Changes to an antibody Fv modelled against an MpsC domain protein

The target is the Na+-translocating membrane potential-generating system MpsC domain-containing protein from unclassified Candidatus Epulonipiscium.

Target sequence, possibly one domain of the protein: MKREIKKVAKMVDEITTFFLEFQAQEVKVNIFTYKDRIVITASAKKLKKSEKAVRRLKQYLSYPRAHEMEEYYWALTGESECEEGLAIVGTMVDEASIDYDDEHIDIHLTRLIGKR

Starting heavy (HC) and light (LC) chains, each numbered sequentially: VH: QVQLQQPGTELVKPGASVKLSCKASGYTFPYYPIHWVKQRPGQGLEWIGHIREDNGRTNYNEKFKRMATLTVDKSSSTAYMQLSSLTSEDSAVYYCARANDRSPFALAYWGQGTSVTVSS VL: EIQMTQTTSSLSASLGDRVTISCRASQDIEIALNWYQQKPDGTVKLLIYYAKNLHSGVPSRFSGSGSGTDYSLTISNLEQEDIATYFCQQDVTKPYTFGGGTKLEIK

This is the structural model for those sequences.
């Protein structure tokens, strides 16, 4: 329970850090807690180098689901560059969706609860 | 599992409009874009655009922007594409598709396609 | 917009053969390339995403490779069910364009 809350907070931290390092003018994050899953949505406006940002998101969010033991190590070591922070997020989620246009990058992340 | 249901055929007169449907089922949280793809007989595939089921945000291939309008009805989990001012070049099969869980733009789930015939 | 070229429009091979279908992009697409199979009845399935990742449920005789502008789909040990048209698609930038397709026939 406490560890689950901290993992969700870590994902929000890394996503927010990533968007702000790309100088987004606005970042919105929503967290939806369901009985069987946690859904995080994030939207960022008018990033610098938005094409590079999308490539980074694809690279790290499309890769394999969690090796849960690795998450503990990453959480304990603290700070990392935004690229490495996205890798941690990628290991914590089961599904990821990215959508973008000239104005926005939007992501949707799903973490299934239990049976890991 | 994930299914996208489309009607089989539509017959339309030149200059008219048609509204194609794509009913999504088999997943609980509709945060995935629904894409639309055109295929003329014996030809390749053209990406028309996509729409987010959750917020209605659209993105279009500029080629189709003047004649295609994408909408969603969240309550019925149905995406729509309206095609306007149809000509014989618009006779094609129109597919809807949903993205992969792991690659957000790879189209993992496809409808059966709706065959649109534009004739006098 | 990025043009996707499949120079071979039709390909004929025997059961058990190994075939390679090529796809070229007009600019670097950074492995953001998908492969689709369309059966004669019109049914479309995703085979490969991100150039080399096998989609769930796709037989391991399918594989993808390539980088930059040049990509390939390889089918080893061809089976009768592999009669189809194969399309590549880039998803690096909108509009997400498809190749013209390669029709595979088995003798």
């Amino acid at each position: 329970m406490k560890r689950e809350i901290k993992k969700v907070a870590k994902m929000v931290d890394e996503i927010t850090t990533f968007f702000l390092e790309f100088q987004a003018q606005e970042v919105k994050v929503n967290i939806f807690t369901y009985k069987d899953r946690i859904v995080i949505t994030a939207s960022a406006k008018k990033l610098k180098k938005s094409e590079k940002a999308v490539r980074r998101l694809k690279q790290y969010l499309s890769y394999p689901r969690a090796h849960e033991m690795e998450e503990y190590y990453w959480a304990l070591t603290g700070e990392s560059e935004c690229e490495e922070g996205l890798a941690i997020v990628g290991t914590m989620v089961d599904e990821a969706s990215i959508d973008y246009d000239d104005e926005h990058i939007d992501i949707h992340l799903t973490r299934l609860i239990g049976k890991r | 599992q994930v299914q996208l249901q489309q009607p089989g055929t539509e017959l339309v007169k030149p200059g008219a409009s048609v509204k194609l449907s794509c009913k999504a089922s088999g997943y609980t949280f509709p945060y995935y874009p629904i894409h639309w793809v055109k295929q003329r007989p014996g030809q390749g595939l053209e990406w028309i655009g996509h729409i987010r089921e959750d917020n209605g945000r659209t993105n279009y291939n500029e080629k189709f922007k003047r004649m295609a309008t994408l909408t969603v009805d969240k309550s019925s989990s149905t995406a729509y594409m309206q095609l306007s001012s149809l000509t014989s070049e618009d006779s094609a099969v129109y597919y809807c598709a949903r993205a992969n869980d792991r690659s957000p733009f790879a189209l993992a789930y496809w409808g059966q396609g709706t065959s649109v015939t534009v004739s006098s | 917009e990025i043009q996707m070229t499949q120079t071979t429009s039709s390909l004929s091979a025997s059961l058990g053969d190994r075939v390679t279908i090529s796809c070229r992009a007009s600019q670097d697409i950074e492995i953001a390339l998908n492969w689709y199979q369309q059966k004669p009845d019109g049914t479309v399935k995703l085979l490969i995403y991100y150039a080399k990742n096998l989609h769930s449920g796709v037989p391991s005789r399918f594989s993808g490779s390539g980088s930059g502008t040049d990509y390939s789909l390889t089918i080893s040990n061809l089976e009768q069910e592999d009669i189809a048209t194969y399309f590549c698609q880039q998803d690096v930038t909108k509009p997400y364009t498809f190749g013209g397709g390669t029709k595979l026939e088995i003798k």

Nothing was measured in the lab: every structure and effect described here is a computational prediction.

Step 1. HC F105L made the modelled interaction much weaker than in the starting design, which remained the reference. In CDR-H3, the phenylalanine had packed against target K58, I98 and Y100. With leucine, the complex could not be placed reliably, so there were no new contacts to interpret. The patch probably needed more than a smaller, branched hydrophobic side chain could supply.

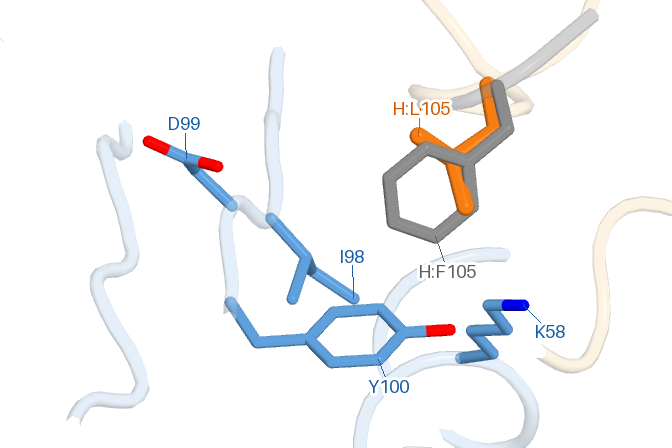
HC F105L near target K58, I98 and Y100, with the old side chain gray, the new one orange and target residues blue. Each close-up shows one of several predicted models, with close polar atoms joined by dashes; a bond that most other predictions lack is treated as absent in the text.

Step 2. With HC F105Y + LC D91Y, the modelled interaction was far weaker, and the reference stood. Again no trustworthy arrangement emerged. The pair added a hydroxyl to the ring lying against target K58, I98 and Y100, and removed the CDR-L3 carboxylate that had formed a salt bridge with K58. Either could have been costly.

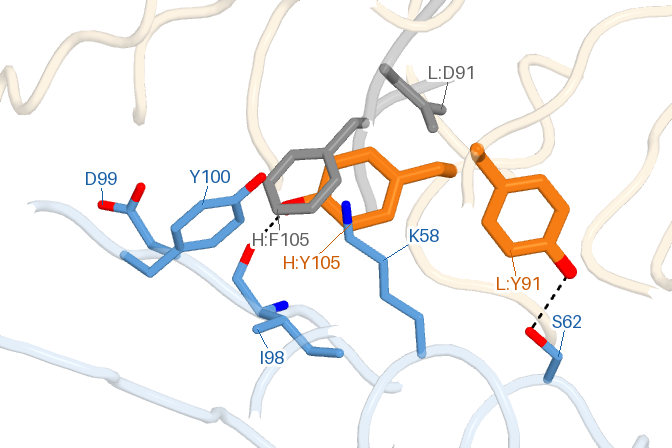
HC F105Y + LC D91Y beside target K58, I98 and Y100.

Step 3. HC R102K strengthened the modelled interaction and became the reference. The CDR-H3 arginine had made only a backbone hydrogen bond to target S62. Lysine kept it, packed against target S62, D94 and E95, and hydrogen-bonded to the backbone of L61, Y63, G90 and V93. Its compact ammonium group probably fitted among those carbonyls better than a broad guanidinium. Elsewhere, HC R57 gained a salt bridge with target D99.

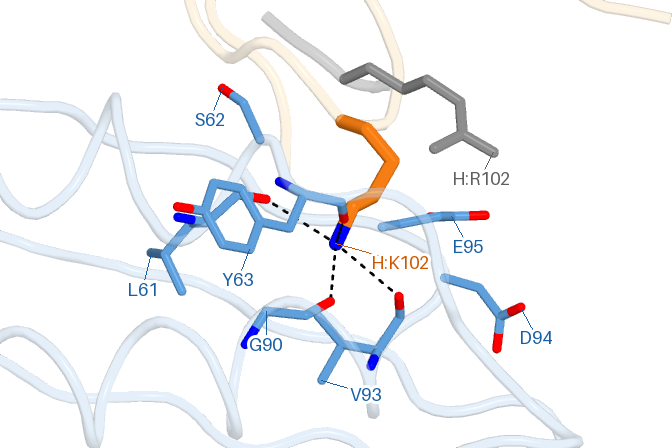
HC R102K among target L61, S62, Y63, G90 and V93.

Step 4. The modelled interaction weakened with HC Y31F + LC Y50R, and neither was kept. In CDR-H1, phenylalanine preserved the tyrosine's backbone hydrogen bond to target S97 and its packing on H108. The CDR-L2 arginine still touched target Q59 but lost K58, perhaps through charge repulsion. HC R52 and HC R57 also lost their salt bridges to target D99, although HC N59 gained a hydrogen bond there.

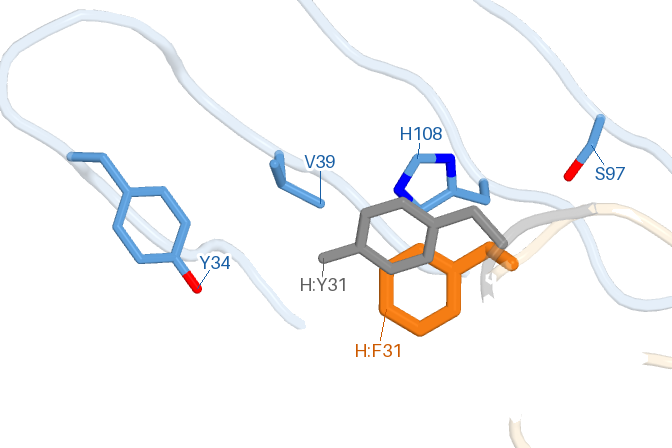
HC Y31F near target S97 and H108.

Step 5. HC Y31D + HC Y32F left the modelled interaction essentially unchanged, so the reference stayed. The aspartate retained the old contacts and added a hydrogen bond to target H108, but brought its charge close to E95. The phenylalanine still packed on target S97, and lay against E95 in place of the tyrosine's hydrogen bond. Gains and losses may have cancelled; neither CDR-H1 hydroxyl appeared indispensable.

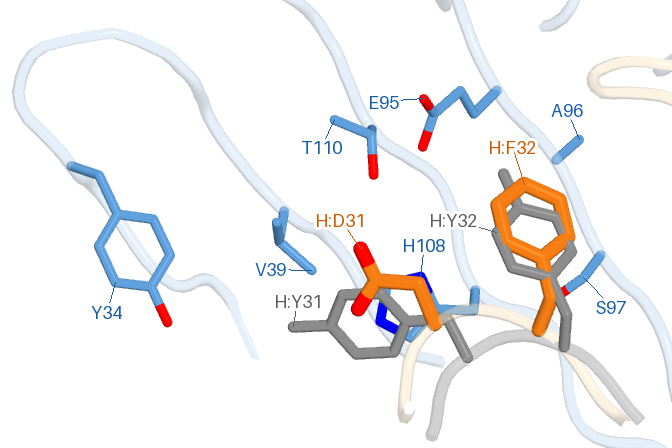
HC Y31D + HC Y32F beside target E95, S97 and H108.

Step 6. HC T28E + LC Y96L weakened the modelled interaction sharply and was dropped. HC position 28 made no lasting contact as either residue. In CDR-L3, the tyrosine had hydrogen-bonded to target Y100, whereas leucine held no stable contact. Both HC salt bridges to target D99 also went. The LC change was the likelier cause, though it was not tested alone.

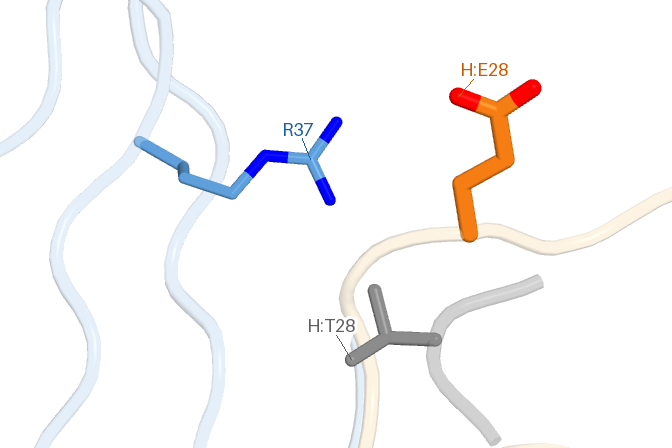
HC T28E with target R37.

Step 7. HC D101F gave a weaker modelled interaction and was not retained. This CDR-H3 aspartate had sat close to the like charge of target E95. Phenylalanine removed that apparent repulsion while keeping the packing on E95 and the main-chain hydrogen bond with target A96. However, neighbouring HC K102 lost its backbone bond to target S62 and its packing on E95, so the aspartate may have helped position the loop.

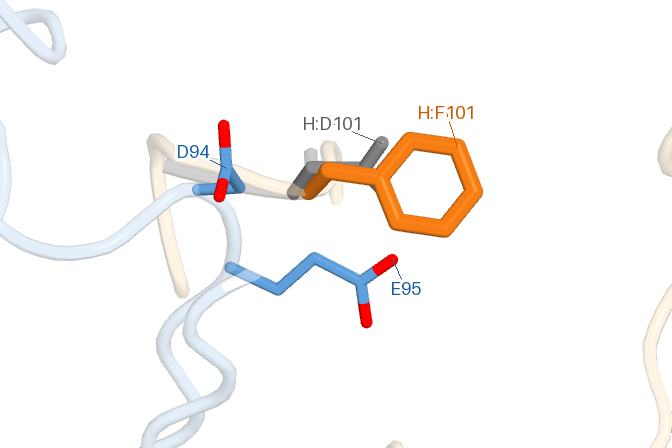
HC D101F next to target D94 and E95.

Step 8. A much weaker modelled interaction followed HC N59F + HC F105Q, leaving the reference in place. In CDR-H2, phenylalanine packed on target D99, Y100 and D101, which asparagine had only grazed. The glutamine hydrogen-bonded to the backbone of target I98 but gave up the ring's packing on V54, K58, I98 and Y100. Together with step 1, this suggested that the lost ring mattered most.

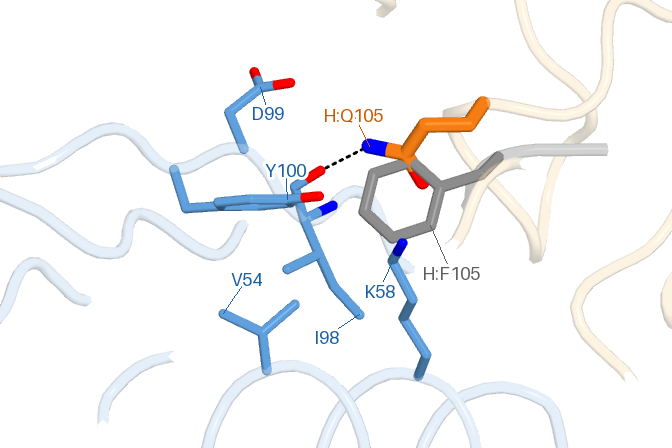
HC F105Q facing target V54, K58, I98 and Y100.

Step 9. LC Y50V + LC K94E also made the modelled interaction far weaker and was discarded. The tyrosine had lain against target K58 and Q59, while the short valine merely brushed S62. The CDR-L3 lysine had packed on target Y100 and hydrogen-bonded to its backbone; glutamate, unable to donate such a bond, hardly reached it. With contacts lost at both sites, neither change could be singled out.

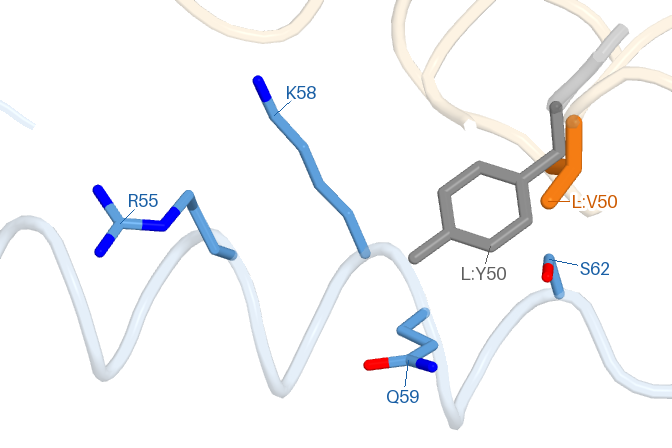
LC Y50V near target K58, Q59 and S62.

Step 10. With HC Y31H + LC E30L, the modelled interaction got weaker, and the reference held. Histidine kept the packing on target H108 and hydrogen-bonded to it, but lost the backbone bond to S97. In CDR-L1, leucine still packed on target R55 but could not replace the glutamate's salt bridges with R55 and R56. That basic stretch of helix probably preferred an acidic partner.

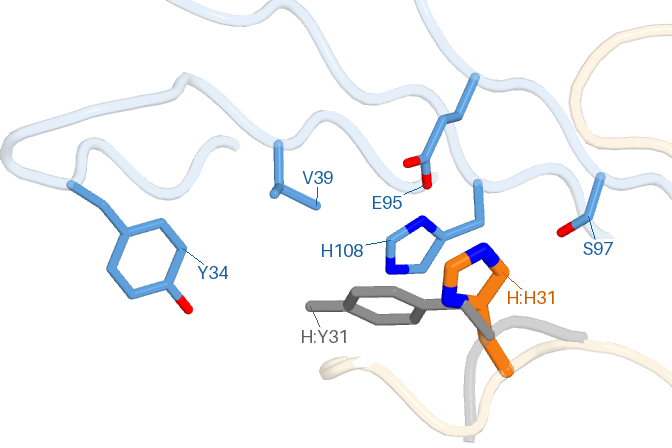
HC Y31H near target S97 and H108.

Step 11. HC R52Y + LC V92Y made the modelled interaction stronger, and both were carried forward. In CDR-H2, tyrosine gave up the arginine's salt bridges with target D99 and D106, but packed on I98 and D99 and hydrogen-bonded to the I98 backbone. The CDR-L3 tyrosine added a hydrogen bond to target R55, where valine had only packed. Rings with polar tips plausibly suited both sites, though their shares were unknown.

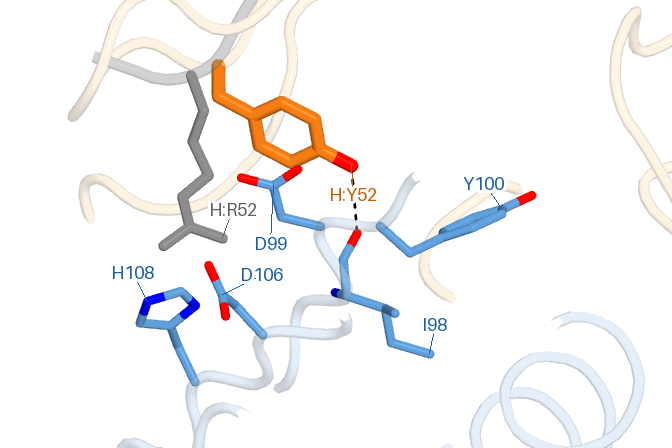
HC R52Y beside target I98, D99 and D106.

Step 12. The modelled interaction grew stronger with HC P33H + LC A32F, which became the reference. Neither original residue had made a sustained contact. The CDR-H1 histidine packed on and hydrogen-bonded to target D99, while the CDR-L1 phenylalanine lay against R55 and K58. LC I31 reached target Q59 and LC D91 gained a salt bridge with K58, although HC Y52 lost its bond to the I98 backbone. The larger side chains probably filled unused space.

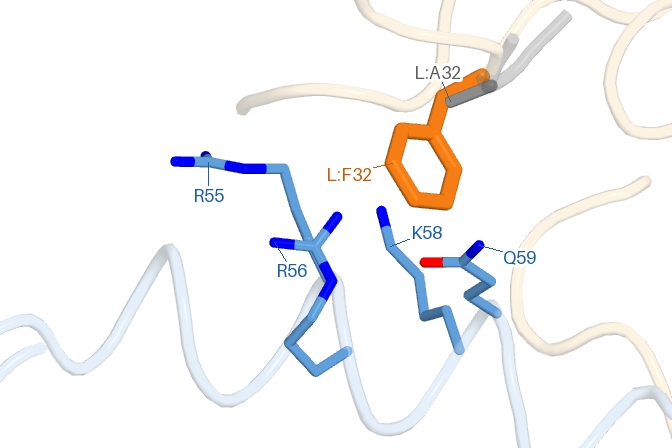
LC A32F against target R55 and K58.

Step 13. HC Y52K + HC R57Y weakened the modelled interaction and was set aside. The lysine kept the packing on target D99 and added a salt bridge. At HC position 57, tyrosine preserved the contacts with target H104, packed on D99 and hydrogen-bonded to target D101, but the arginine's salt bridges with D99 and D106 disappeared. HC F105 also lost target I98. Relocating the positive charge apparently did not compensate.

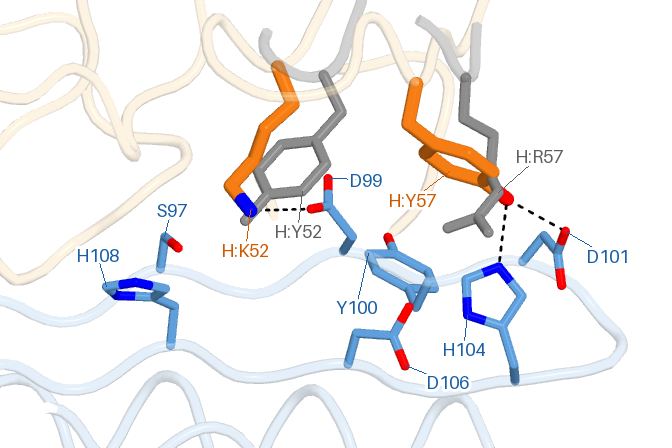
HC Y52K + HC R57Y near target D99, D101, H104 and D106.

Step 14. HC N59Y + LC F32D produced a weaker modelled interaction, and the reference was retained. The asparagine had grazed target Y100, and tyrosine found no consistent contact. Aspartate exchanged the ring's packing on target R55 and K58 for a salt bridge with K58. LC E30 lost its bridge to target R56, and LC I31 lost Q59. Covering these long basic side chains seemed more useful here than adding another charge.

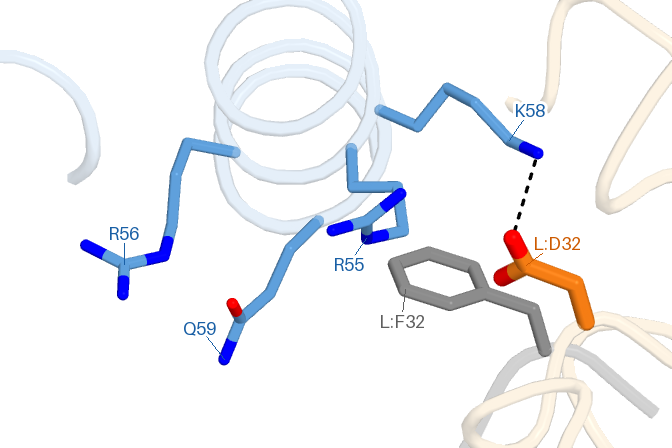
LC F32D near target R55, R56, K58 and Q59.

The best design was the reference from step 12, carrying HC P33H + HC R52Y + HC R102K + LC A32F + LC V92Y. Its modelled interaction was much stronger than the starting design's, and its interface was confidently predicted.

Final sequences: VH: QVQLQQPGTELVKPGASVKLSCKASGYTFPYYHIHWVKQRPGQGLEWIGHIYEDNGRTNYNEKFKRMATLTVDKSSSTAYMQLSSLTSEDSAVYYCARANDKSPFALAYWGQGTSVTVSS VL: EIQMTQTTSSLSASLGDRVTISCRASQDIEIFLNWYQQKPDGTVKLLIYYAKNLHSGVPSRFSGSGSGTDYSLTISNLEQEDIATYFCQQDYTKPYTFGGGTKLEIK

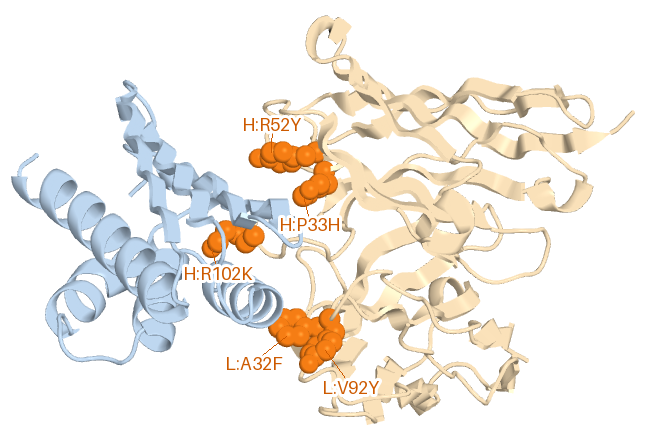
The final complex, with the target pale blue, the binder pale orange and side chains that differ from the start as orange spheres.

The predictions favored a binder spanning the target helix around R55 and K58 and the strand from D94 to Y100. Between them, they favored phenylalanine at HC 105, against target K58, I98 and Y100, and lysine at HC 102, among the backbone carbonyls of Y63, G90 and V93. These two preferences, and aspartate over phenylalanine at HC 101, rested on single changes; the rest were inferred from pairs.

Along the helix, the favored combination was acids at LC 30 and LC 91 for the basic residues, with aromatic rings at LC 32, LC 50 and LC 92. Around target D99, it was histidine at HC 33, tyrosine at HC 52 and an arginine at HC 57 that also reached D106. Target Y100 was best served by the hydrogen bond donors LC K94 and LC Y96, while HC 31 and HC 32 showed some tolerance.

The predictions argued against replacing HC F105, stripping the polar partners from target R55, R56 or Y100, and trading well-packed rings for charges. They also cautioned against assuming that removing a like-charge contact must help.